Reading side-chain changes in a minibinder against a Streptomyces protein

An arginine on one of the target's strands stood out in this site, because it met the binder's backbone, an acidic side chain and an aromatic ring all at once. The target was a thioesterase domain-containing protein from Streptomyces, and the binder was a helical minibinder of 63 residues. All structures and binding changes described here were predicted by computation, and none was observed experimentally.

Target sequence: MLETTPPPTRPVRLRGLAPDGADTSGRRMLVGLADGTVPDPPAARTLALPPATSWLPGLVVCETSFDAALTLTPGVVFGGWIACLVDHFAGLVMLSAIPDGTGFLTAGLSVDYHAPLLPGPVRIETVLTSCSTRRAVAEVRFAQNGTRACTGTVEQIIHRTTGRQTERGTCATAN

Starting binder sequence: LEEKLFRRFAGVDEPDPEDRAFAQRIIDAIRRFAAEQGATSDDDIERLLRSGAEFNLSSLLDA

Folding the sequences together gives this model.
């Protein structure tokens, strides 16, 4: 699927995804992260990345409270850490949707800061907006204090891992 | 159902067209998931979401 120009009344087609009822390694990872049977990846621990609150294939929602310890400018959460969250949740939404035998890596990350993000309650929503067998795009939105404080877009490259059966082709880096 | 989900996922005091489009993409994802589970009416979708404890799906309905 090198080019698709969908009609304006329909969203871009999502292709190459696992059926919603399928038992995939990505979905098992999400369940294990939520119930504590799978440890957080080292980067998630080091960066204090919050967990997903709920998900279904193609959608991840996090409702959390940002800690004042994550501020760099007084009273303002560090924007670089926000970019880490954008990439993190885009990886989780991919885990919710990709079939076994595929991995993904972040190829592009864009973040727009519309207002400062502050310590306190925040809602982060991530939607898979397009997908082919080779590329995916996820969109992330941070809502806080009644405003759209931050939006992000993540492009990921999808590759097959089963032809080689190697651990080097895992999806861990984009998560 | 759609009005409830919209209020939850518009998530801002004064939704502009971009906020509405984003909320609609979320609602579309929910409806796609529900349809593949055999739930197409709003009552069936809400019932499905409330029964989906393993993914905390009921939180998608509750504020």
């Amino acid at each position: 699927m090198l080019e698709t120009t969908p009609p304006p009344t329909r969203p871009v087609r999502l292709r190459g995804l696992a059926p919603d009822g399928a038992d995939t390694s990505g979905r098992r990872m999400l369940v294990g992260l939520a119930d504590g049977t799978v440890p957080d990846p080292p980067a998630a621990r080091t960066l204090a990345l919050p967990p997903a609150t709920s998900w279904l294939p193609g959608l991840v929602v996090c409702e959390t409270s940002f800690d004042a310890a994550l501020t760099l400018t007084p009273g303002v959460v560090f924007g670089g850490w926000i970019a880490c969250l954008v990439d993190h949740f885009a990886g989780l939404v991919m885990l919710s949707a990709i079939p076994d035998g595929t991995g993904f890596l972040t190829a592009g990350l864009s973040v727009d800061y519309h207002a400062p993000l502050l310590p306190g309650p925040v809602r982060i929503e991530t939607v898979l907006t397009s997908c082919s067998t080779r590329r995916a795009v996820a969109e992330v939105r941070f809502a806080q204090n009644g405003t759209r404080a931050c939006t992000g877009t993540v492009e990921q490259i999808i590759h097959r891992t089963t032809g080689r059966q190697t651990e080097r082709g895992t999806c861990a880096t984009a998560n | 159902l759609e009005e409830k989900l919209f209020r939850r996922f518009a998530g801002v005091d004064e939704p502009d067209p971009e906020d509405r489009a984003f909320a609609q993409r979320i609602i579309d994802a929910i409806r796609r998931f529900a349809a593949e589970q055999g739930a197409t009416s709003d009552d069936d979708i809400e019932r499905l979401l409330r029964s989906g404890a393993e993914f905390n799906l009921s939180s998608l309905l509750d504020a």

That arginine was the target's Arg141. With the target's Arg148, it formed a basic patch facing the binder's first helix, the following loop and the start of the second helix. The second helix continued across the target's Val127, Leu59 and Leu56, and a later binder loop lay against the target's Trp55. Each round made one or more replacements in the working design, the best binder so far.

Round 1 changed phenylalanine 9 to tyrosine, aspartate 19 to tryptophan and phenylalanine 55 to serine. This variant was predicted to engage the target far less strongly than the working design did. The binder's Phe9 had rested on the target's Arg123 and Glu125, its Asp19 had formed salt bridges with Arg141 and Arg148, and its Phe55 had touched Val31 and Trp55. No reliable pose emerged, and the loss could not be assigned to any one replacement.

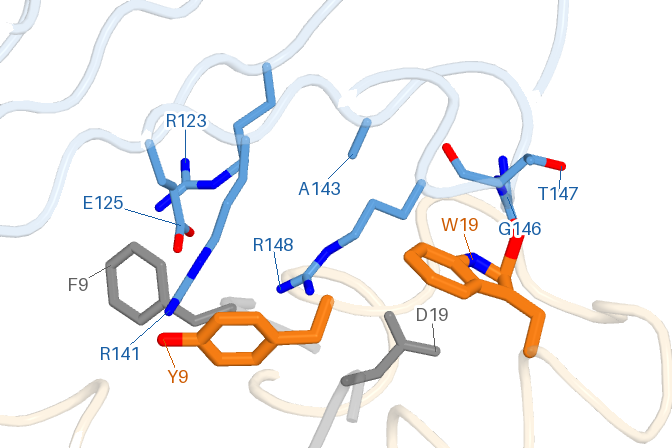
Phenylalanine 9 to tyrosine and aspartate 19 to tryptophan near the target's Arg123, Glu125, Arg141 and Arg148, with old side chains gray, new ones orange and target residues blue. Each close-up shows one of several predicted models, with close polar atoms joined by dashes; the description keeps to bonds found in a majority of the models.

Round 2 combined glycine 11 to asparagine, aspartate 13 to serine and glutamate 18 to alanine. The modelled interface became much weaker. The binder's Gly11 had grazed the target's Arg141, Asp13 had shared a backbone hydrogen bond with Gly146, and Glu18 had paired with Arg148. The variant could not be placed with confidence. Losing acids near a basic patch and losing glycine's flexibility were both plausible causes.

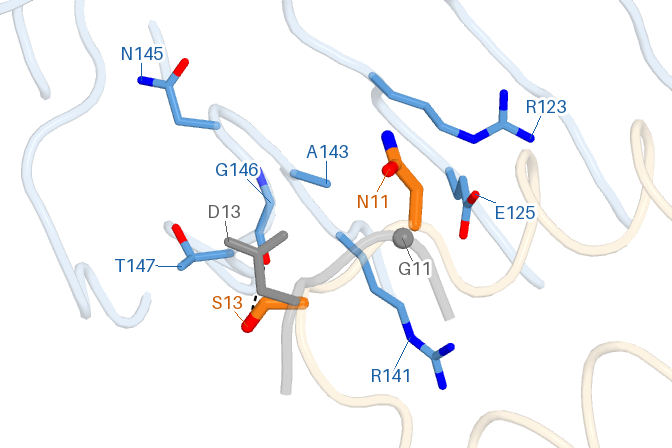
Aspartate 13 to serine and glycine 11 to asparagine near the target's Arg141, Ala143 and Gly146.

In round 3, following phenylalanine 33 to glutamine, the target was expected to be bound far worse. The ring, on the binder's second helix, had lain against the target's Asp20, Leu56 and Pro57. With glutamine there was no dependable pose, suggesting that a flexible polar side chain could not stand in for a broad ring over leucine and proline.

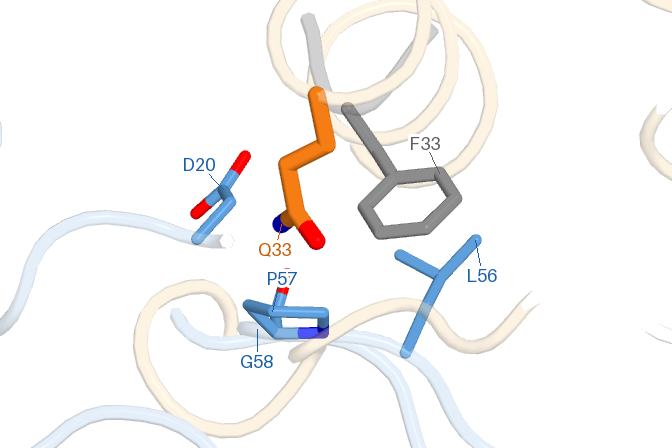
Phenylalanine 33 to glutamine, laid onto the earlier pose, with the target's Asp20, Leu56 and Pro57.

Round 4 tested asparagine 56 to leucine, and predicted affinity worsened. From its loop, the binder's Asn56 had touched the target's Ser54 and hydrogen bonded to the backbone of Thr53. Leucine made no lasting contact. It was similar in size but had no amide, so the missing hydrogen bond was the likely cost.

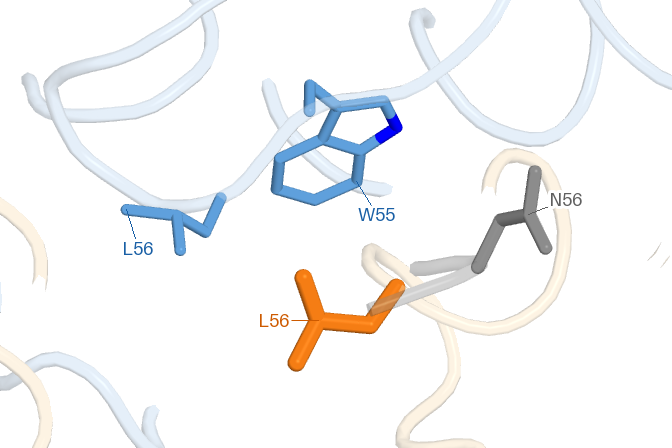
Asparagine 56 to leucine, with the old binder laid onto the new pose, near the target's Trp55 and Leu56.

Round 5 changed phenylalanine 22 to tryptophan, and the variant was predicted to engage the target more strongly. On the binder's second helix, Phe22 had covered the target's Glu125, Val127, Glu139 and Arg141. Tryptophan kept those contacts, reached Val140 and hydrogen bonded to Glu125. A larger ring with an NH donor apparently suited this partly charged surface. Trp22 entered the working design.

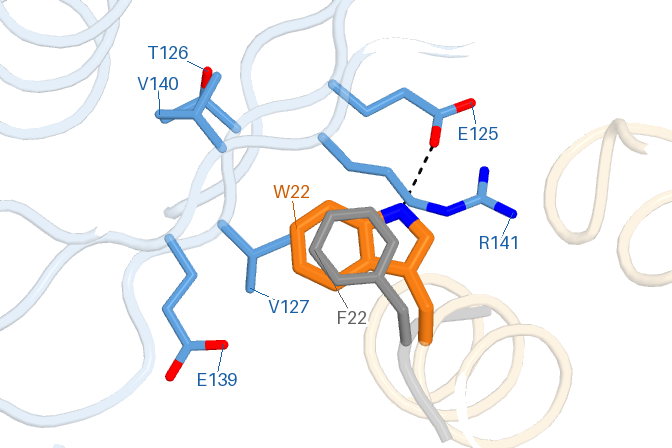
Phenylalanine 22 to tryptophan among the target's Glu125, Val127, Glu139, Val140 and Arg141.

Under aspartate 19 to glycine, in round 6, the computed interface became much weaker. The binder's Asp19 had engaged the target's Arg141 and Arg148 together, and without it no trustworthy pose was found. The lost charge probably mattered, although glycine could also have loosened the second helix.

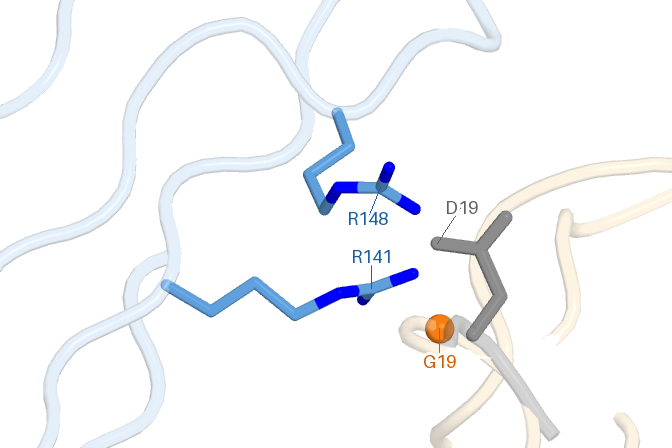
Aspartate 19 to glycine, laid onto the earlier pose, with the target's Arg141 and Arg148.

Round 7 brought phenylalanine 55 to methionine, after which the target was expected to be bound better. The binder's Phe55 had leaned on the target's Trp55. Methionine did likewise and added a backbone-to-backbone hydrogen bond with it. Since the side chain took no part in that bond, its flexibility presumably let the loop settle into place. Met55 was carried forward.

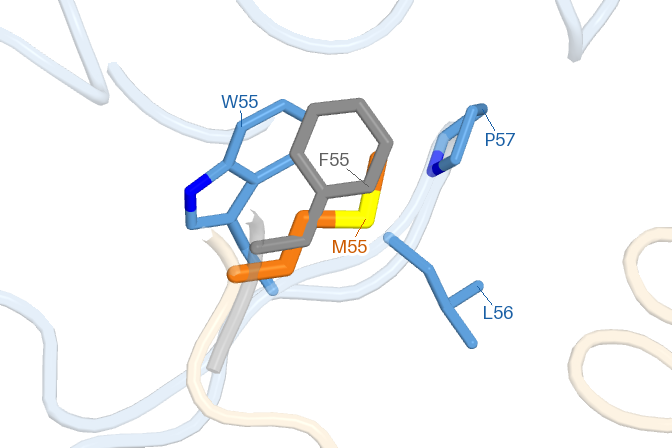
Phenylalanine 55 to methionine beside the target's Trp55, Leu56 and Pro57.

Round 8 tested aspartate 19 to leucine, glutamate 54 to glutamine and leucine 57 to alanine. Predicted affinity worsened sharply, and the pose was left uncertain. Besides the salt bridges of its Asp19, the binder had held Glu54 against the target's Val31 and Leu57 against Leu56. Leucine favors helices, so the result hinted that position 19 needed its charge, but the accompanying replacements prevented a firm conclusion.

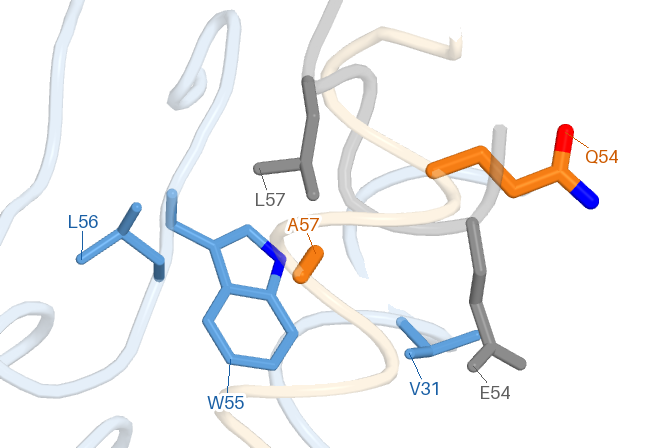
Leucine 57 to alanine and glutamate 54 to glutamine, laid onto the earlier pose, with the target's Val31, Trp55 and Leu56.

Round 9 made tryptophan 22 to phenylalanine, isoleucine 26 to alanine and arginine 32 to alanine. The variant was predicted to engage the target far less strongly. Along with the Trp22 contacts, the binder lost the fit of Ile26 against the target's Leu59, Glu125 and Val127, and the salt bridge from Arg32 to Asp20. The binder moved, and none of the new residues held a consistent contact. Trimming several side chains along one helix face probably left too little to seat it.

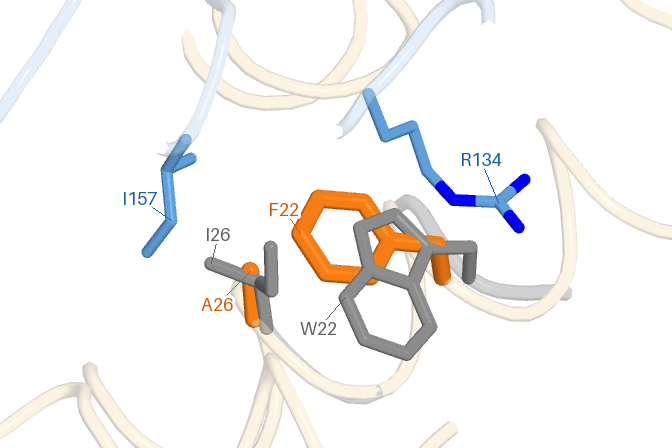
Tryptophan 22 to phenylalanine and isoleucine 26 to alanine, with the old binder laid onto the new pose, near the target's Arg134 and Ile157.

Round 10 isolated tryptophan 22 to phenylalanine, and the modelled interface became weaker. The smaller ring still covered the target's Glu125, Val127, Glu139 and Arg141, but gave up Val140 and the hydrogen bond to Glu125. Contacts gained elsewhere did not compensate. This agreed with round 5 and implied that the alanines had contributed to the larger loss in round 9.

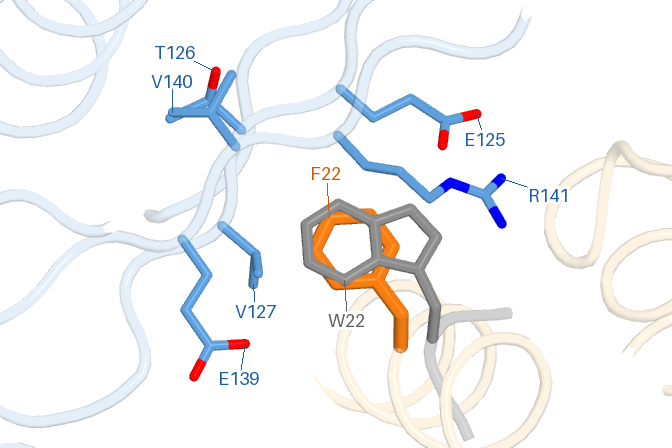
Tryptophan 22 to phenylalanine among the target's Glu125, Val127, Glu139, Val140 and Arg141.

Following methionine 55 to isoleucine, in round 11, the target was expected to be bound worse. Isoleucine still touched the target's Trp55, but the backbone hydrogen bond disappeared. Phenylalanine had lacked it too, so hydrophobicity alone seemed insufficient. Branching close to the backbone may have restricted the binder's loop.

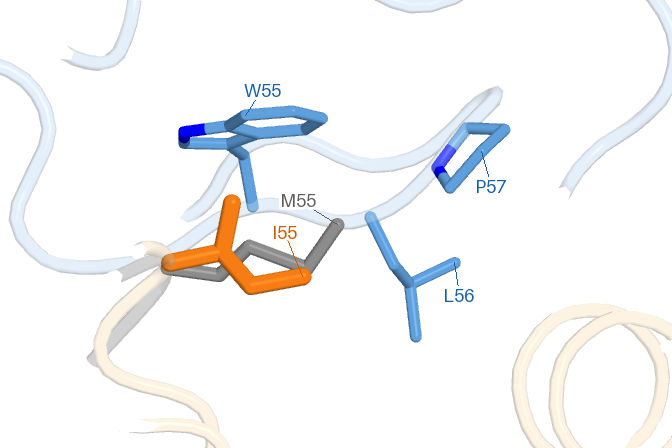
Methionine 55 to isoleucine beside the target's Trp55, Leu56 and Pro57.

Round 12 tested tryptophan 22 to arginine. Predicted affinity worsened. Arginine hydrogen bonded to the backbone of the target's Glu125, but no longer covered Val127 or Glu139, and it put a positive charge beside Arg141. The binder's Glu18 also lost its salt bridge with Arg148. A donor without a broad ring, and with an unfavorable charge, appeared to be a poor trade.

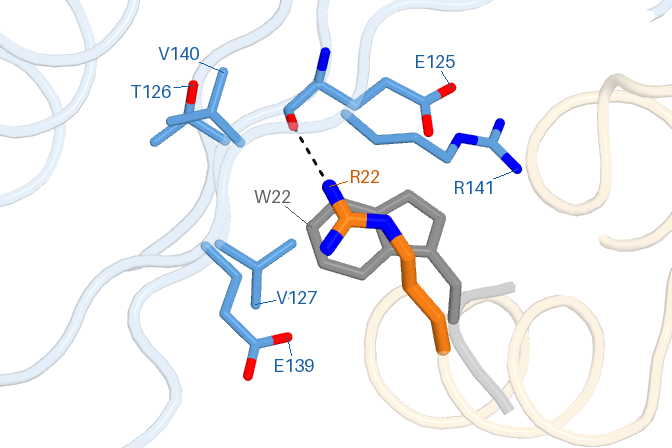
Tryptophan 22 to arginine near the target's Glu125, Val127, Glu139 and Arg141.

Round 13 changed glutamine 37 to methionine, and the variant was predicted to engage the target about as strongly as the working design did. The binder's Gln37 had only brushed the target's Asp20 and Gly21, and methionine brushed Gly21 alone. This edge position seemed to contribute little, and Gln37 stayed.

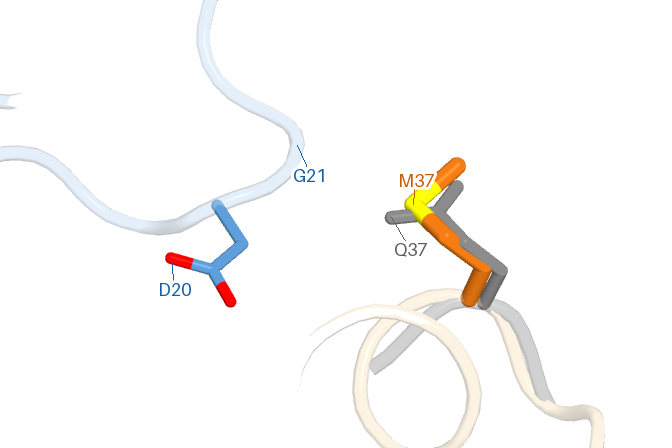
Glutamine 37 to methionine near the target's Asp20 and Gly21.

Round 14 joined arginine 8 to glutamate, methionine 55 to serine and leucine 57 to phenylalanine. The computed interface became much weaker. At binder position 8, a salt bridge with the target's Glu63 gave way to one with Arg123, leaving like charges close at Glu63. The binder's Ser55 lost the backbone bond and hardly reached the target's Trp55. Its Phe57 spread beyond Leu56 onto Ser54, Trp55, Leu59 and Val61, while its Asn56 and Ser59 lost contacts with Ser54. The ring's wider reach did not rescue the combination, though no single cause was established.

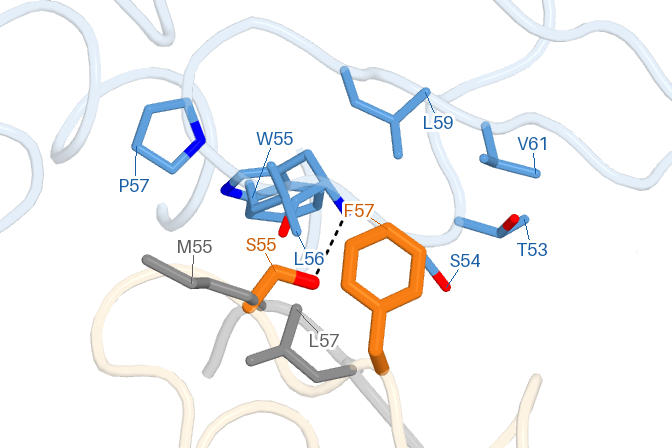
Leucine 57 to phenylalanine and methionine 55 to serine near the target's Ser54, Trp55, Leu56, Leu59 and Val61.

In round 15, following aspartate 19 to tyrosine, isoleucine 30 to leucine and glutamine 37 to tyrosine, the target was expected to be bound far worse. No convincing pose remained. The binder's Ile30 and Gln37 had made only glancing contacts, so the loss of Asp19 from the target's Arg141 and Arg148 was the leading suspect, though it was not isolated here.

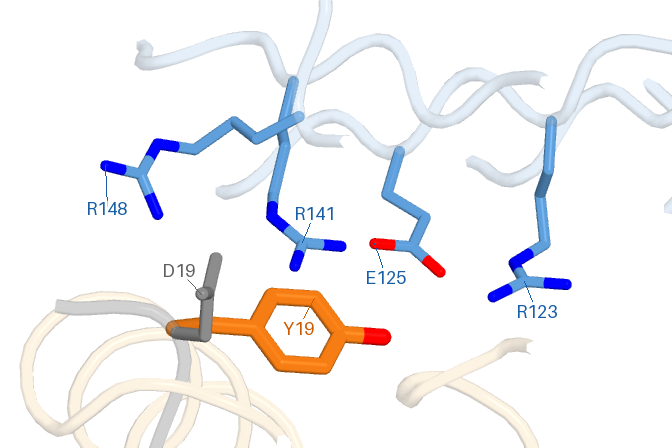
Aspartate 19 to tyrosine, laid onto the earlier pose, with the target's Arg123, Glu125, Arg141 and Arg148.

Round 16 tested aspartate 19 to proline. Predicted affinity worsened greatly, again without a reliable pose. Proline could have strained the binder's helix, but it shared one feature with glycine, leucine, tryptophan and tyrosine: none offered a negative charge to the target's Arg141 and Arg148. That was the simplest reading of the whole series.

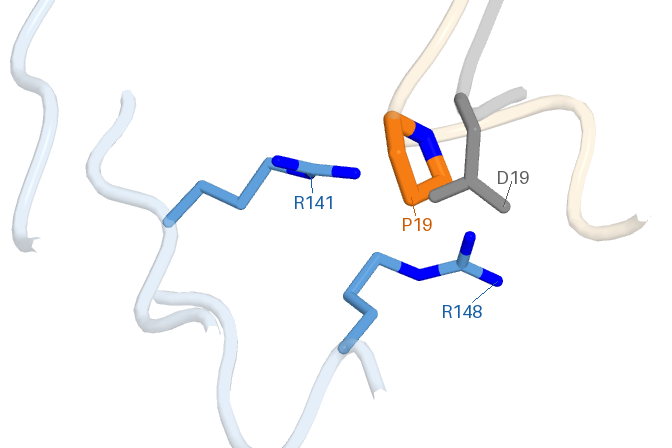
Aspartate 19 to proline, laid onto the earlier pose, with the target's Arg141 and Arg148.

Round 17 made alanine 29 to isoleucine, phenylalanine 33 to tyrosine and glycine 52 to asparagine. The variant was predicted to engage the target more strongly. The binder's Ala29 had scarcely reached the target's Leu56, whereas isoleucine fitted against Leu56, Leu59 and Val127. Tyr33 preserved the ring's contacts, and position 52 stayed clear of the target. The binder's Arg25 also gained contact with Thr129 and a salt bridge with Glu139. Filling the hydrophobic gap was an appealing explanation, but it was not tested separately. All three replacements joined the working design.

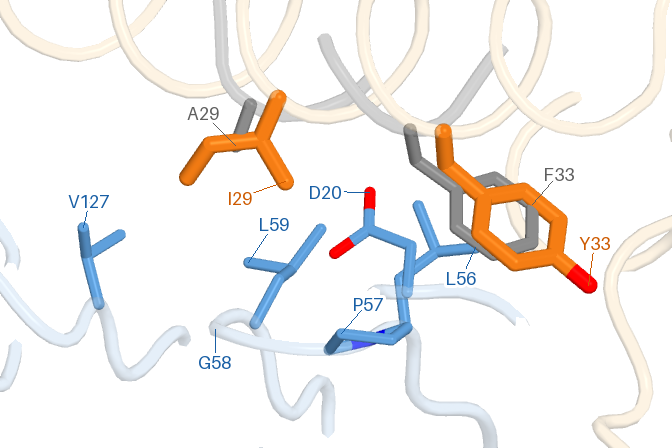
Phenylalanine 33 to tyrosine and alanine 29 to isoleucine near the target's Asp20, Leu56, Pro57, Leu59 and Val127.

Under arginine 32 to lysine, in round 18, the modelled interface became neither appreciably stronger nor weaker. Lysine kept the salt bridge with the target's Asp20 but dropped the hydrogen bond to the backbone of Pro57, and the binder's Tyr33 slipped off Asp20. Either positive side chain seemed adequate, and Arg32 was retained.

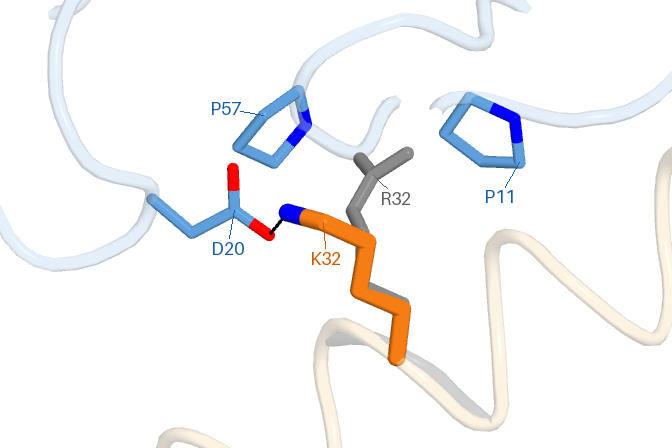
Arginine 32 to lysine near the target's Asp20 and Pro57.

Round 19 brought glutamate 3 to glutamine, tyrosine 33 to serine and glutamate 54 to tyrosine, after which the target was expected to be bound far worse. Binder position 3 had no regular contact in either form. The binder's Ser33 only skimmed the target's Asp20, Leu56 and Pro57, and its Tyr54 left Val31 to graze Trp55. The pose shifted, and the backbone bonds of the binder's Phe9 and Met55 were lost. The result fitted the need for a ring suggested by round 3, without isolating it.

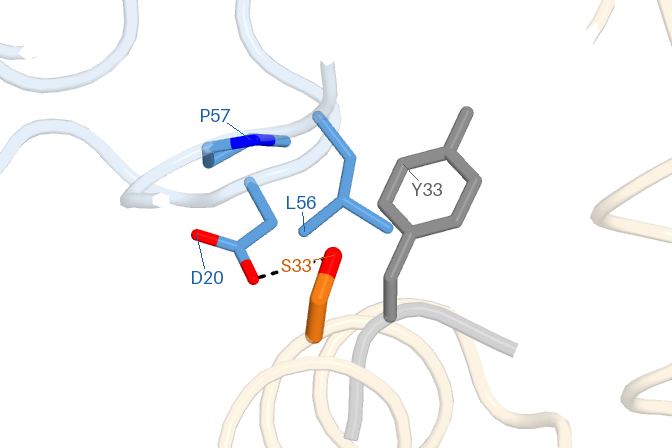
Tyrosine 33 to serine near the target's Asp20, Leu56 and Pro57.

The best design overall came from round 17. It carried Trp22, Ile29, Tyr33, Asn52 and Met55, and was predicted to bind far better than the starting binder, with a confidently modelled interface.

Final binder sequence: LEEKLFRRFAGVDEPDPEDRAWAQRIIDIIRRYAAEQGATSDDDIERLLRSNAEMNLSSLLDA

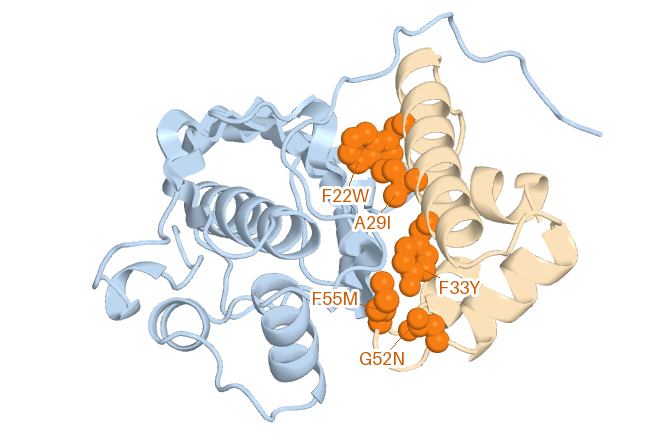
The whole final complex, with the target pale blue, the binder pale orange and the side chains that differ from the start as orange spheres.

For this target, the predictions favored an acidic binder surface facing Arg141 and Arg148, with Asp19 at its center and Asp16 and Glu18 alongside. At binder position 22 they favored tryptophan, which both covered the target's strands and hydrogen bonded to Glu125. Farther along that helix, the best design placed isoleucines at 26 and 29 over the target's Leu59 and Val127, a positive side chain at 32 toward Asp20, and an aromatic ring at 33 over Leu56 and Pro57. In the later loop, the predictions preferred flexible, hydrophobic methionine at 55 against the target's Trp55, and asparagine at 56 for the backbone of Thr53.

They argued against removing the acid at binder position 19, using phenylalanine or arginine at 22, trimming several contact residues of the second helix at once, placing polar nonaromatic residues at 33, and using isoleucine at 55 or leucine at 56.